Biochemist: The target is an archaeal thioredoxin family protein: MKDIKIKVVGPQNPCKRCKATKSVVEEAVHQHFTSAQQEHITITHVDVSAPETIEAYGLLDTPAVVINDTIVSEGEIPKTDYIKRKLLEFHE

The starting binder is a nanobody: QVQLVESGGGLVQPGRSLRLSCAASGYIFFFISMAWYRQAPGKQRELVASILGSNTTNYADSVKGRFTISRDNGKNTVYLQMNSLKPEDTAVYYCNVHFNAYWGQGTQVTVSS

The two are predicted to dock like this:
């Protein structure tokens, strides 16, 4: 399985919306991938204002979700089913 | 950088209990998803239990009903309560930030008479 790197982008100290977004992403992964597949998936929190984040993606509306450098959501807490569909696109 | 410290392993007789602890230090303490893995000699590492930031839990079939994962967010600590231990539970137990590359050094659990 191809590695999937998921970034939840928000303030360095995550707000409630960023925490909720991370929970949505984690639930989508937990519900729809086997334990073996989950070993290929990482989920990290990324500071929206960090120089490397701005260089890569620009100033995103938070919370944002980035999967393998593709911005899939910003400015809202995404639905779990939406994240599942996007993850399946990166699964192969 | 996140650091993980496992403790609570040891040598116990079959049917007894142990409680493992994993303390996380670093910068994201509140909603970390954590997992316990184990590796017996000559075997591949396997997921034993996980707890998500939402407190949703998952267990390997081989431990379901015997092991319980829990967390104390105030201490950034995750526990694995291991009841009714069997010789086949003998392994090095590792905690990890679930969905992340950070691993602890492991704690040995040995179940034998």
């Amino acid at each position: 399985m191809k590695d999937i790197k998921i970034k939840v982008v928000g303030p360095q100290n995550p707000c409630k919306r960023c925490k909720a977004t991370k929970s949505v992403v984690e639930e989508a992964v937990h519900q729809h991938f086997t334990s073996a597949q989950q070993e290929h998936i990482t989920i990290t929190h990324v500071d929206v204002s960090a120089p490397e984040t701005i260089e890569a993606y620009g100033l995103l509306d938070t919370p944002a979700v980035v999967i393998n450098d593709t911005i899939v959501s910003e400015g809202e807490i995404p639905k779990t089913d939406y994240i599942k569909r996007k993850l399946l696109e990166f699964h192969e | 950088q996140v650091q993980l410290v496992e403790s609570g392993g040891g040598l116990v007789q079959p049917g007894r209990s142990l409680r493992l602890s994993c303390a996380a230090s670093g910068y994201i303490f509140f909603f970390i998803s954590m997992a316990w893995y184990r590796q017996a000699p000559g075997k591949q590492r396997e997921l034993v239990a996980s707890i998500l930031g939402s407190n949703t839990t998952n267990y390997a079939d081989s431990v379901k009903g015997r092991f319980t994962i829990s967390r104390d967010n105030g201490k950034n600590t995750v526990y694995l309560q291991m009841n009714s231990l069997k010789p086949e539970d003998t392994a090095v137990y590792y905690c990890n930030v679930h969905f992340n590359a950070y691993w602890g050094q492991g704690t040995q659990v040995t179940v034998s008479s």

Where do they meet?

Structural biologist: On the target's helical stretch from Lys19 to His30, extending to Gln38, Glu39 and the strand around Ile43. Numbering runs sequentially along each chain, without an antibody scheme. Every structure and outcome here is a computer prediction, and none is a measurement.

Biochemist: The first step combines Leu52Ile and Asn58Ile in CDR2 with His98Tyr in CDR3. What happens?

Structural biologist: Predicted binding is weaker, so the start remains the incumbent, our best design so far. Leu52 rests against target Glu26 and His30, Asn58 also meets His30, and His98 grazes target Gln38. The variant cannot be placed reliably, so its contacts are unknown.

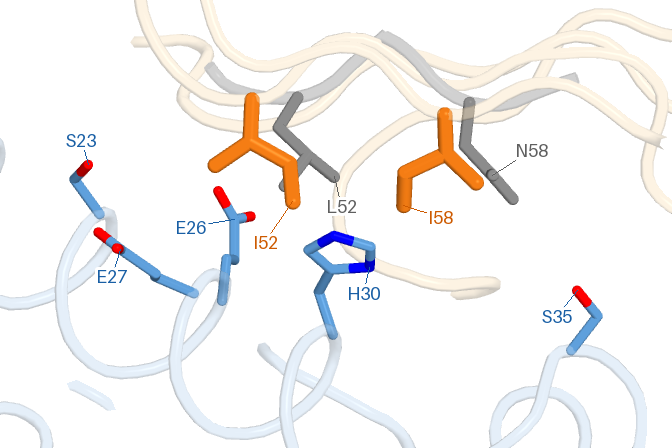
Leu52Ile and Asn58Ile near target Glu26, Glu27 and His30, with old side chains gray, new ones orange and target residues blue. Here and below, any dashes link polar atoms that lie close in one sampled model; only those that persist from model to model count as bonds in the text.

Biochemist: What about Asn55Gly in CDR2?

Structural biologist: The calculation disfavors it. Asn55 has no lasting contact with the target and the variant has no dependable pose, so contacts do not explain this. Glycine may loosen the loop.

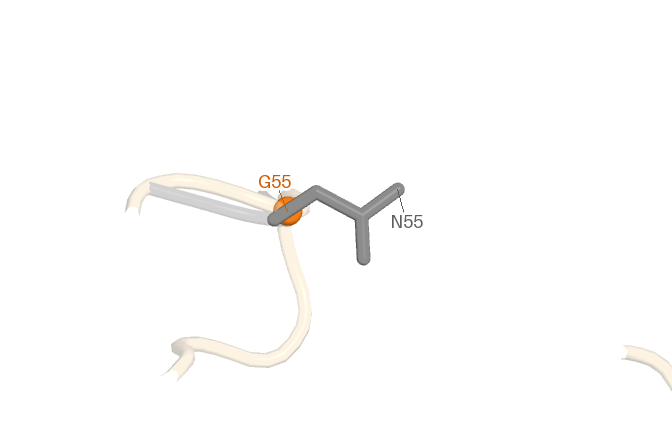
Asn55Gly, with no target residue near enough to draw.

Biochemist: And Ser33Gly in CDR1?

Structural biologist: Predicted binding weakens. Ser33 hydrogen-bonds to target Glu26, whereas the glycine variant finds no convincing placement. Removing the side chain altogether may leave this segment too flexible to engage the glutamate.

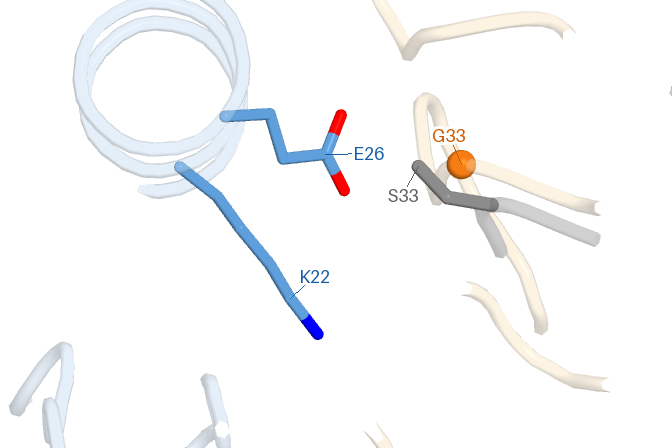
Ser33Gly beside target Lys22 and Glu26.

Biochemist: How do Phe31Trp, Thr56Ile and Phe99Leu fare, one in each CDR?

Structural biologist: They are disfavored by the calculation. Phe31 lies against target Lys19 and Lys22, and Thr56 hydrogen-bonds to target Glu27. Phe99 nestles among target Glu26, Val29, Gln38, Thr42 and Ile43, pairing its backbone with that of Ile43. Leucine might fill that space less well, but the new pose is uncertain and no substitution is isolated.

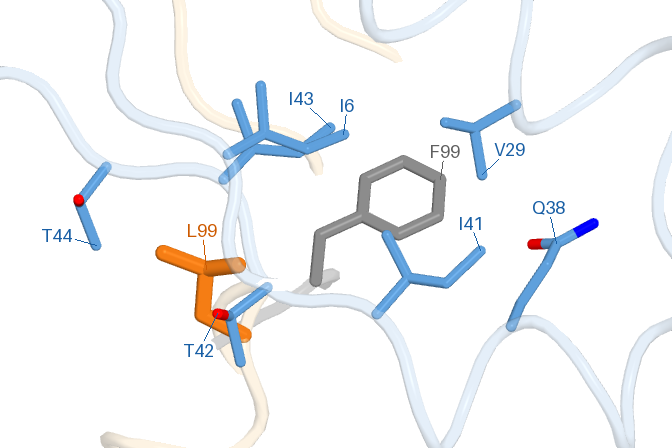
Phe99Leu, overlaid on the earlier pose, among target Val29, Gln38, Thr42 and Ile43.

Biochemist: What does His98Arg do in CDR3?

Structural biologist: Predicted binding is stronger, making this the incumbent. Where histidine only brushes target Gln38, arginine hydrogen-bonds to it and forms a salt bridge with target Glu39, presumably thanks to its reach and positive charge. Framework Tyr37 also gains a hydrogen bond to Glu39, and binder Asn100 gains one to the target's Ile43 backbone, while framework Leu47 leaves target Ser35.

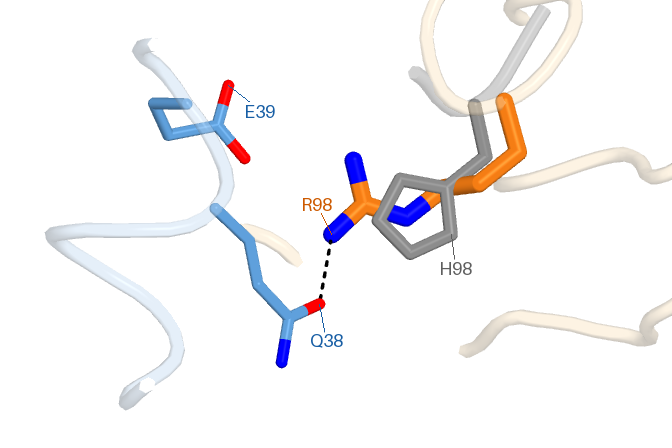
His98Arg with target Gln38 and Glu39.

Biochemist: On that background, what of Tyr27Val in CDR1, Ser54Ile in CDR2 and Phe99Leu?

Structural biologist: Predicted binding is far weaker. Binder Tyr27 only skims target Asn13, but Ser54 hydrogen-bonds to target Glu27, which an isoleucine side chain cannot do, and position 99 again loses its ring. Either loss could matter, though no trustworthy pose emerges.

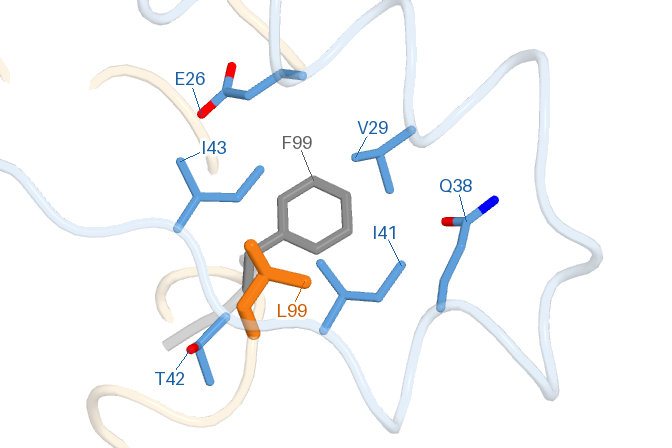
Phe99Leu, laid onto the earlier pose, near target Glu26, Val29 and Ile43.

Biochemist: And Thr56Arg alone?

Structural biologist: The calculation strongly disfavors it. Threonine hydrogen-bonds to target Glu27, and the arginine variant has no reliable pose. Perhaps the long side chain does not fit here, despite the opposite charge nearby.

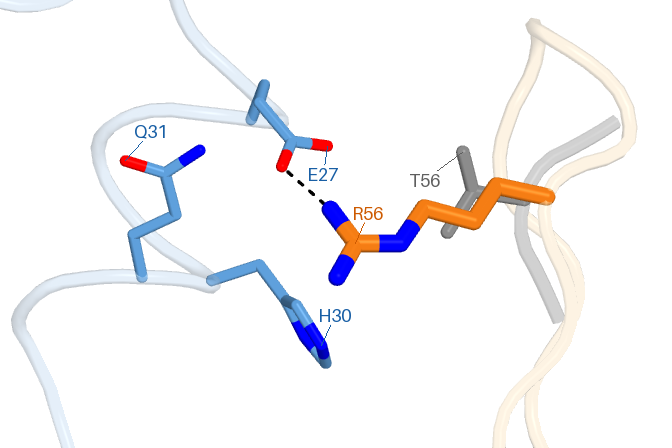
Thr56Arg near target Glu27, His30 and Gln31.

Biochemist: What comes of Phe99Trp?

Structural biologist: Predicted binding is about the same, so the incumbent keeps phenylalanine. Tryptophan preserves the packing and backbone hydrogen bond and also reaches target Ile41. There seems to be room for a larger ring, without a clear reward.

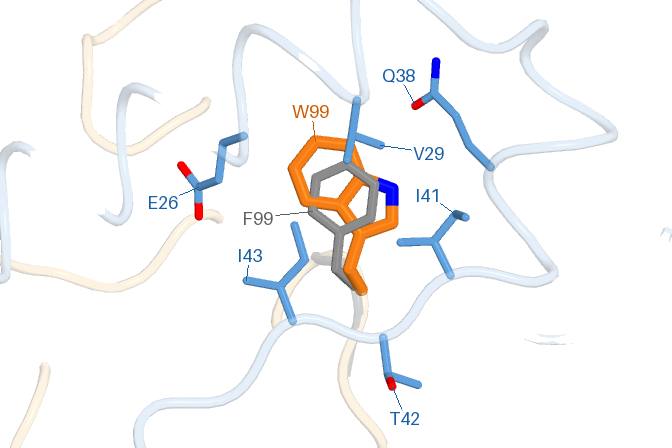
Phe99Trp among target Val29, Gln38, Ile41 and Ile43.

Biochemist: Suppose the step is Phe31Met, Arg98Val and Phe99Met.

Structural biologist: Then predicted binding is much weaker. Valine cannot reproduce arginine's bonds to target Gln38 and Glu39, and flexible methionines replace the rings against target Pro14, Lys19 and Lys22 and around target Val29. Without a credible pose, these costs cannot be separated.

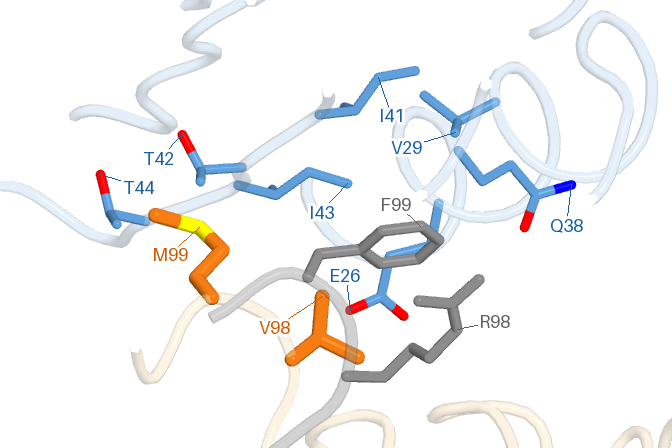
Phe99Met and Arg98Val, superimposed on the earlier pose, near target Val29, Gln38 and Ile43.

Biochemist: How about Gly53Ser in CDR2, with Phe99Trp and Asn100Thr in CDR3?

Structural biologist: The calculation favors them, and all three enter the incumbent. Gly53 hardly reaches target Glu26, but serine hydrogen-bonds to both it and target Ser23. Trp99 adds packing on target Ile41 and a hydrogen bond to Gln38, while Thr100 gives up the bond to the target's Ile43 backbone. Since tryptophan alone changes little, the serine is a plausible contributor, though it is not isolated.

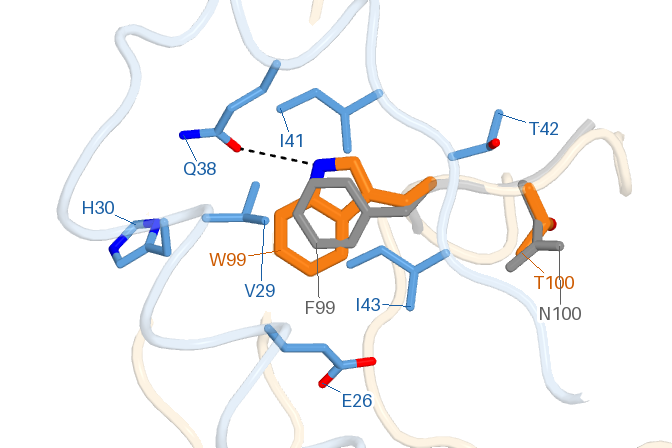
Phe99Trp and Asn100Thr beside target Gln38, Ile41 and Ile43.

Biochemist: What follows from Arg98Asn?

Structural biologist: Weaker predicted binding, so arginine stays. The shorter, neutral asparagine holds neither target Gln38 nor Glu39, and binder Tyr37 loses Glu39 too. New contacts elsewhere, including binder Tyr27 on target His45 and Trp99 on target His30, apparently do not compensate.

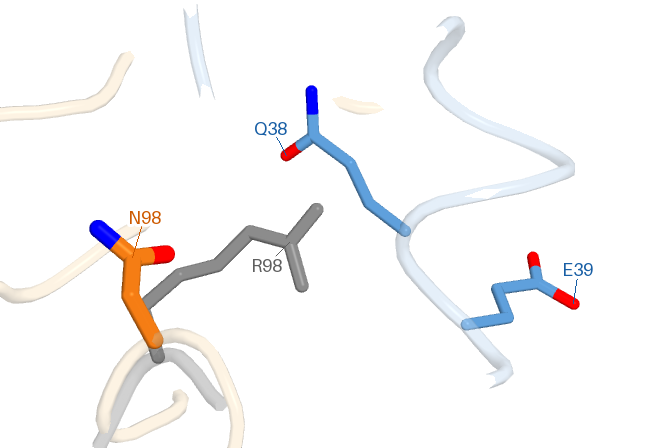
Arg98Asn with target Gln38 and Glu39.

Biochemist: And Phe30Asp in CDR1?

Structural biologist: Predicted binding strengthens, and the substitution is kept. Phenylalanine scarcely meets target Lys19, whereas aspartate forms a salt bridge with it. Neighboring Phe31 also gains packing on target Pro14 and His45. A short acidic side chain seems to suit this lysine better than a loosely placed ring.

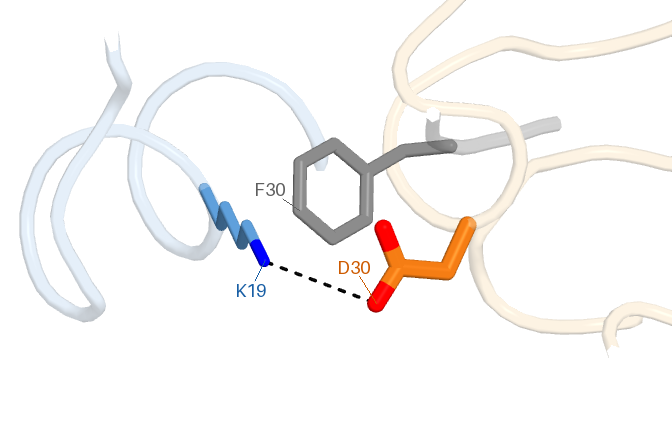
Phe30Asp beside target Lys19.

Biochemist: What about Ser33Asp, Ser53Tyr and Ser54Asn?

Structural biologist: That set is heavily disfavored by the calculation. These serines hydrogen-bond to the target helix: Ser33 to Glu26, Ser53 to Ser23 and Glu26, and Ser54 to Glu27. The variant's placement is unresolved, but aspartate could repel Glu26 and tyrosine could crowd the helix.

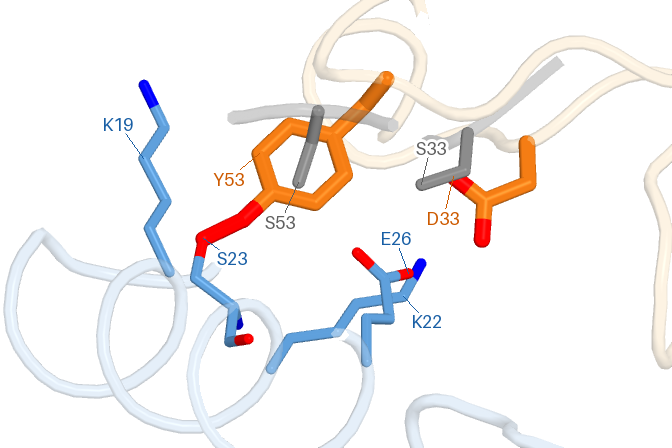
Ser53Tyr and Ser33Asp near target Lys22, Ser23 and Glu26.

Biochemist: And Phe31Tyr with Leu52Thr and Arg98Asn?

Structural biologist: Predicted binding is far weaker. Arg98Asn is already unfavorable alone. In addition, tyrosine puts a hydroxyl on the ring lying against target Pro14, Lys19, Lys22 and His45, and threonine offers target His30 less nonpolar surface than leucine. Both might add to the cost, but there is no dependable pose to show it.

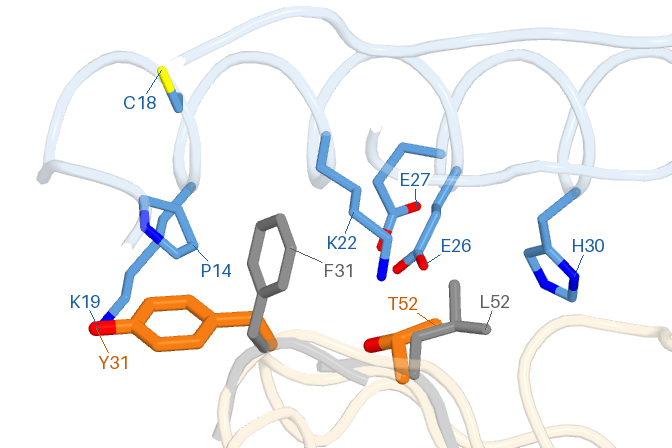
Phe31Tyr and Leu52Thr, overlaid on the earlier pose, near target Pro14, Lys19, Lys22 and His30.

Biochemist: How do Ile32Tyr and Ser33Ala in CDR1 fare with Asn58Ser?

Structural biologist: They give stronger predicted binding and join the incumbent. Tyr32 lies against target Lys22, which isoleucine only grazes; an aromatic face can suit lysine's long carbon chain. Ala33 lacks the hydroxyl but bonds to target Glu26 through its backbone, as Ser53 now does too. Ser58 largely withdraws from target His30. The credit cannot be divided, but position 33 evidently can do without a hydroxyl here.

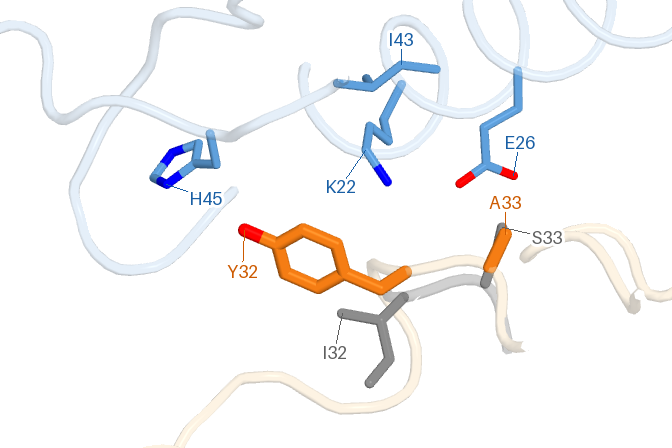
Ile32Tyr and Ser33Ala near target Lys22, Glu26 and His45.

Biochemist: What happens with Thr56Ser, Arg98Leu and Trp99Phe?

Structural biologist: The calculation disfavors them by a wide margin. Leu98 loses the bonds to target Gln38 and Glu39, Ser56 loses faint contacts with target Glu27 and His30, and Phe99 no longer packs against target Ile41 or Thr42. The binder's Asp30 salt bridge and its Ala33 and Tyr37 hydrogen bonds also disappear. Given the earlier single substitutions, losing arginine is the likeliest cause.

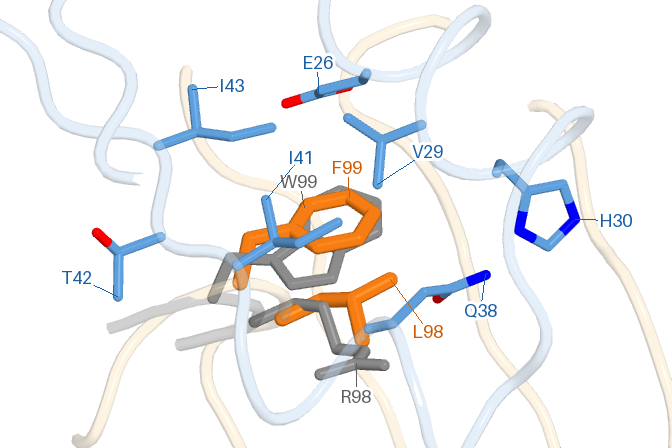
Trp99Phe and Arg98Leu among target Val29, Gln38, Ile41 and Ile43.

Biochemist: And Asp30Glu, Tyr32Trp and Ser58Lys?

Structural biologist: Predicted binding is much weaker. Glu30 keeps the charge but loses the salt bridge to target Lys19. Trp32 extends its packing from target Lys22 to Thr44 and His45, and Lys58 meets target His30, yet Leu52 leaves that histidine and Ala33 loses its bond to target Glu26. The larger side chains may shift the loops out of register.

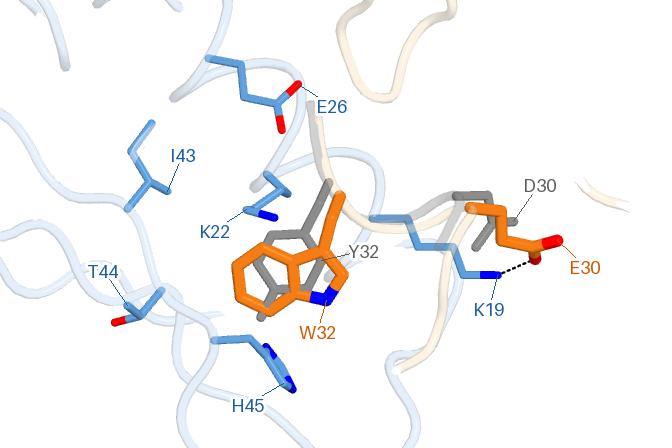
Tyr32Trp and Asp30Glu near target Lys19, Lys22, Thr44 and His45.

Biochemist: Which design comes out best overall?

Structural biologist: The one carrying Phe30Asp, Ile32Tyr, Ser33Ala, Gly53Ser, Asn58Ser, His98Arg, Phe99Trp and Asn100Thr. Its predicted binding is far stronger than the start's, and its interface is modelled with confidence.

Its sequence is: QVQLVESGGGLVQPGRSLRLSCAASGYIFDFYAMAWYRQAPGKQRELVASILSSNTTSYADSVKGRFTISRDNGKNTVYLQMNSLKPEDTAVYYCNVRWTAYWGQGTQVTVSS

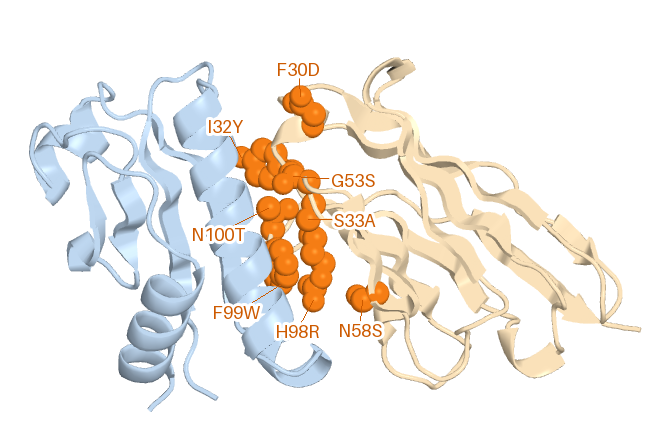
The whole final complex, with the target pale blue, the binder pale orange and side chains that differ from the start as orange spheres.

Biochemist: So what does this target want from a binder?

Structural biologist: The predictions favor complementary charges at both ends of the site: Arg98 for target Gln38 and Glu39, supported by framework Tyr37, and Asp30 for target Lys19. Single substitutions back both choices.

Between them, they favor aromatic packing, with Phe31 and Tyr32 around target Lys22, and phenylalanine or tryptophan at 99, where the backbone pairs with target Ile43. Around target Glu26 they favor small residues, Ala33 and Ser53, whose backbones can hydrogen-bond to it, with Leu52 covering target His30. Much of this rests on grouped substitutions and is less certain.

They disfavor replacing Arg98, putting glycine at 33 or 55, and putting arginine at 56. More tentatively, they argue against nonaromatic residues at 99, acid or bulk facing target Glu26, and longer side chains at binder positions 30 and 32, even where these add contacts.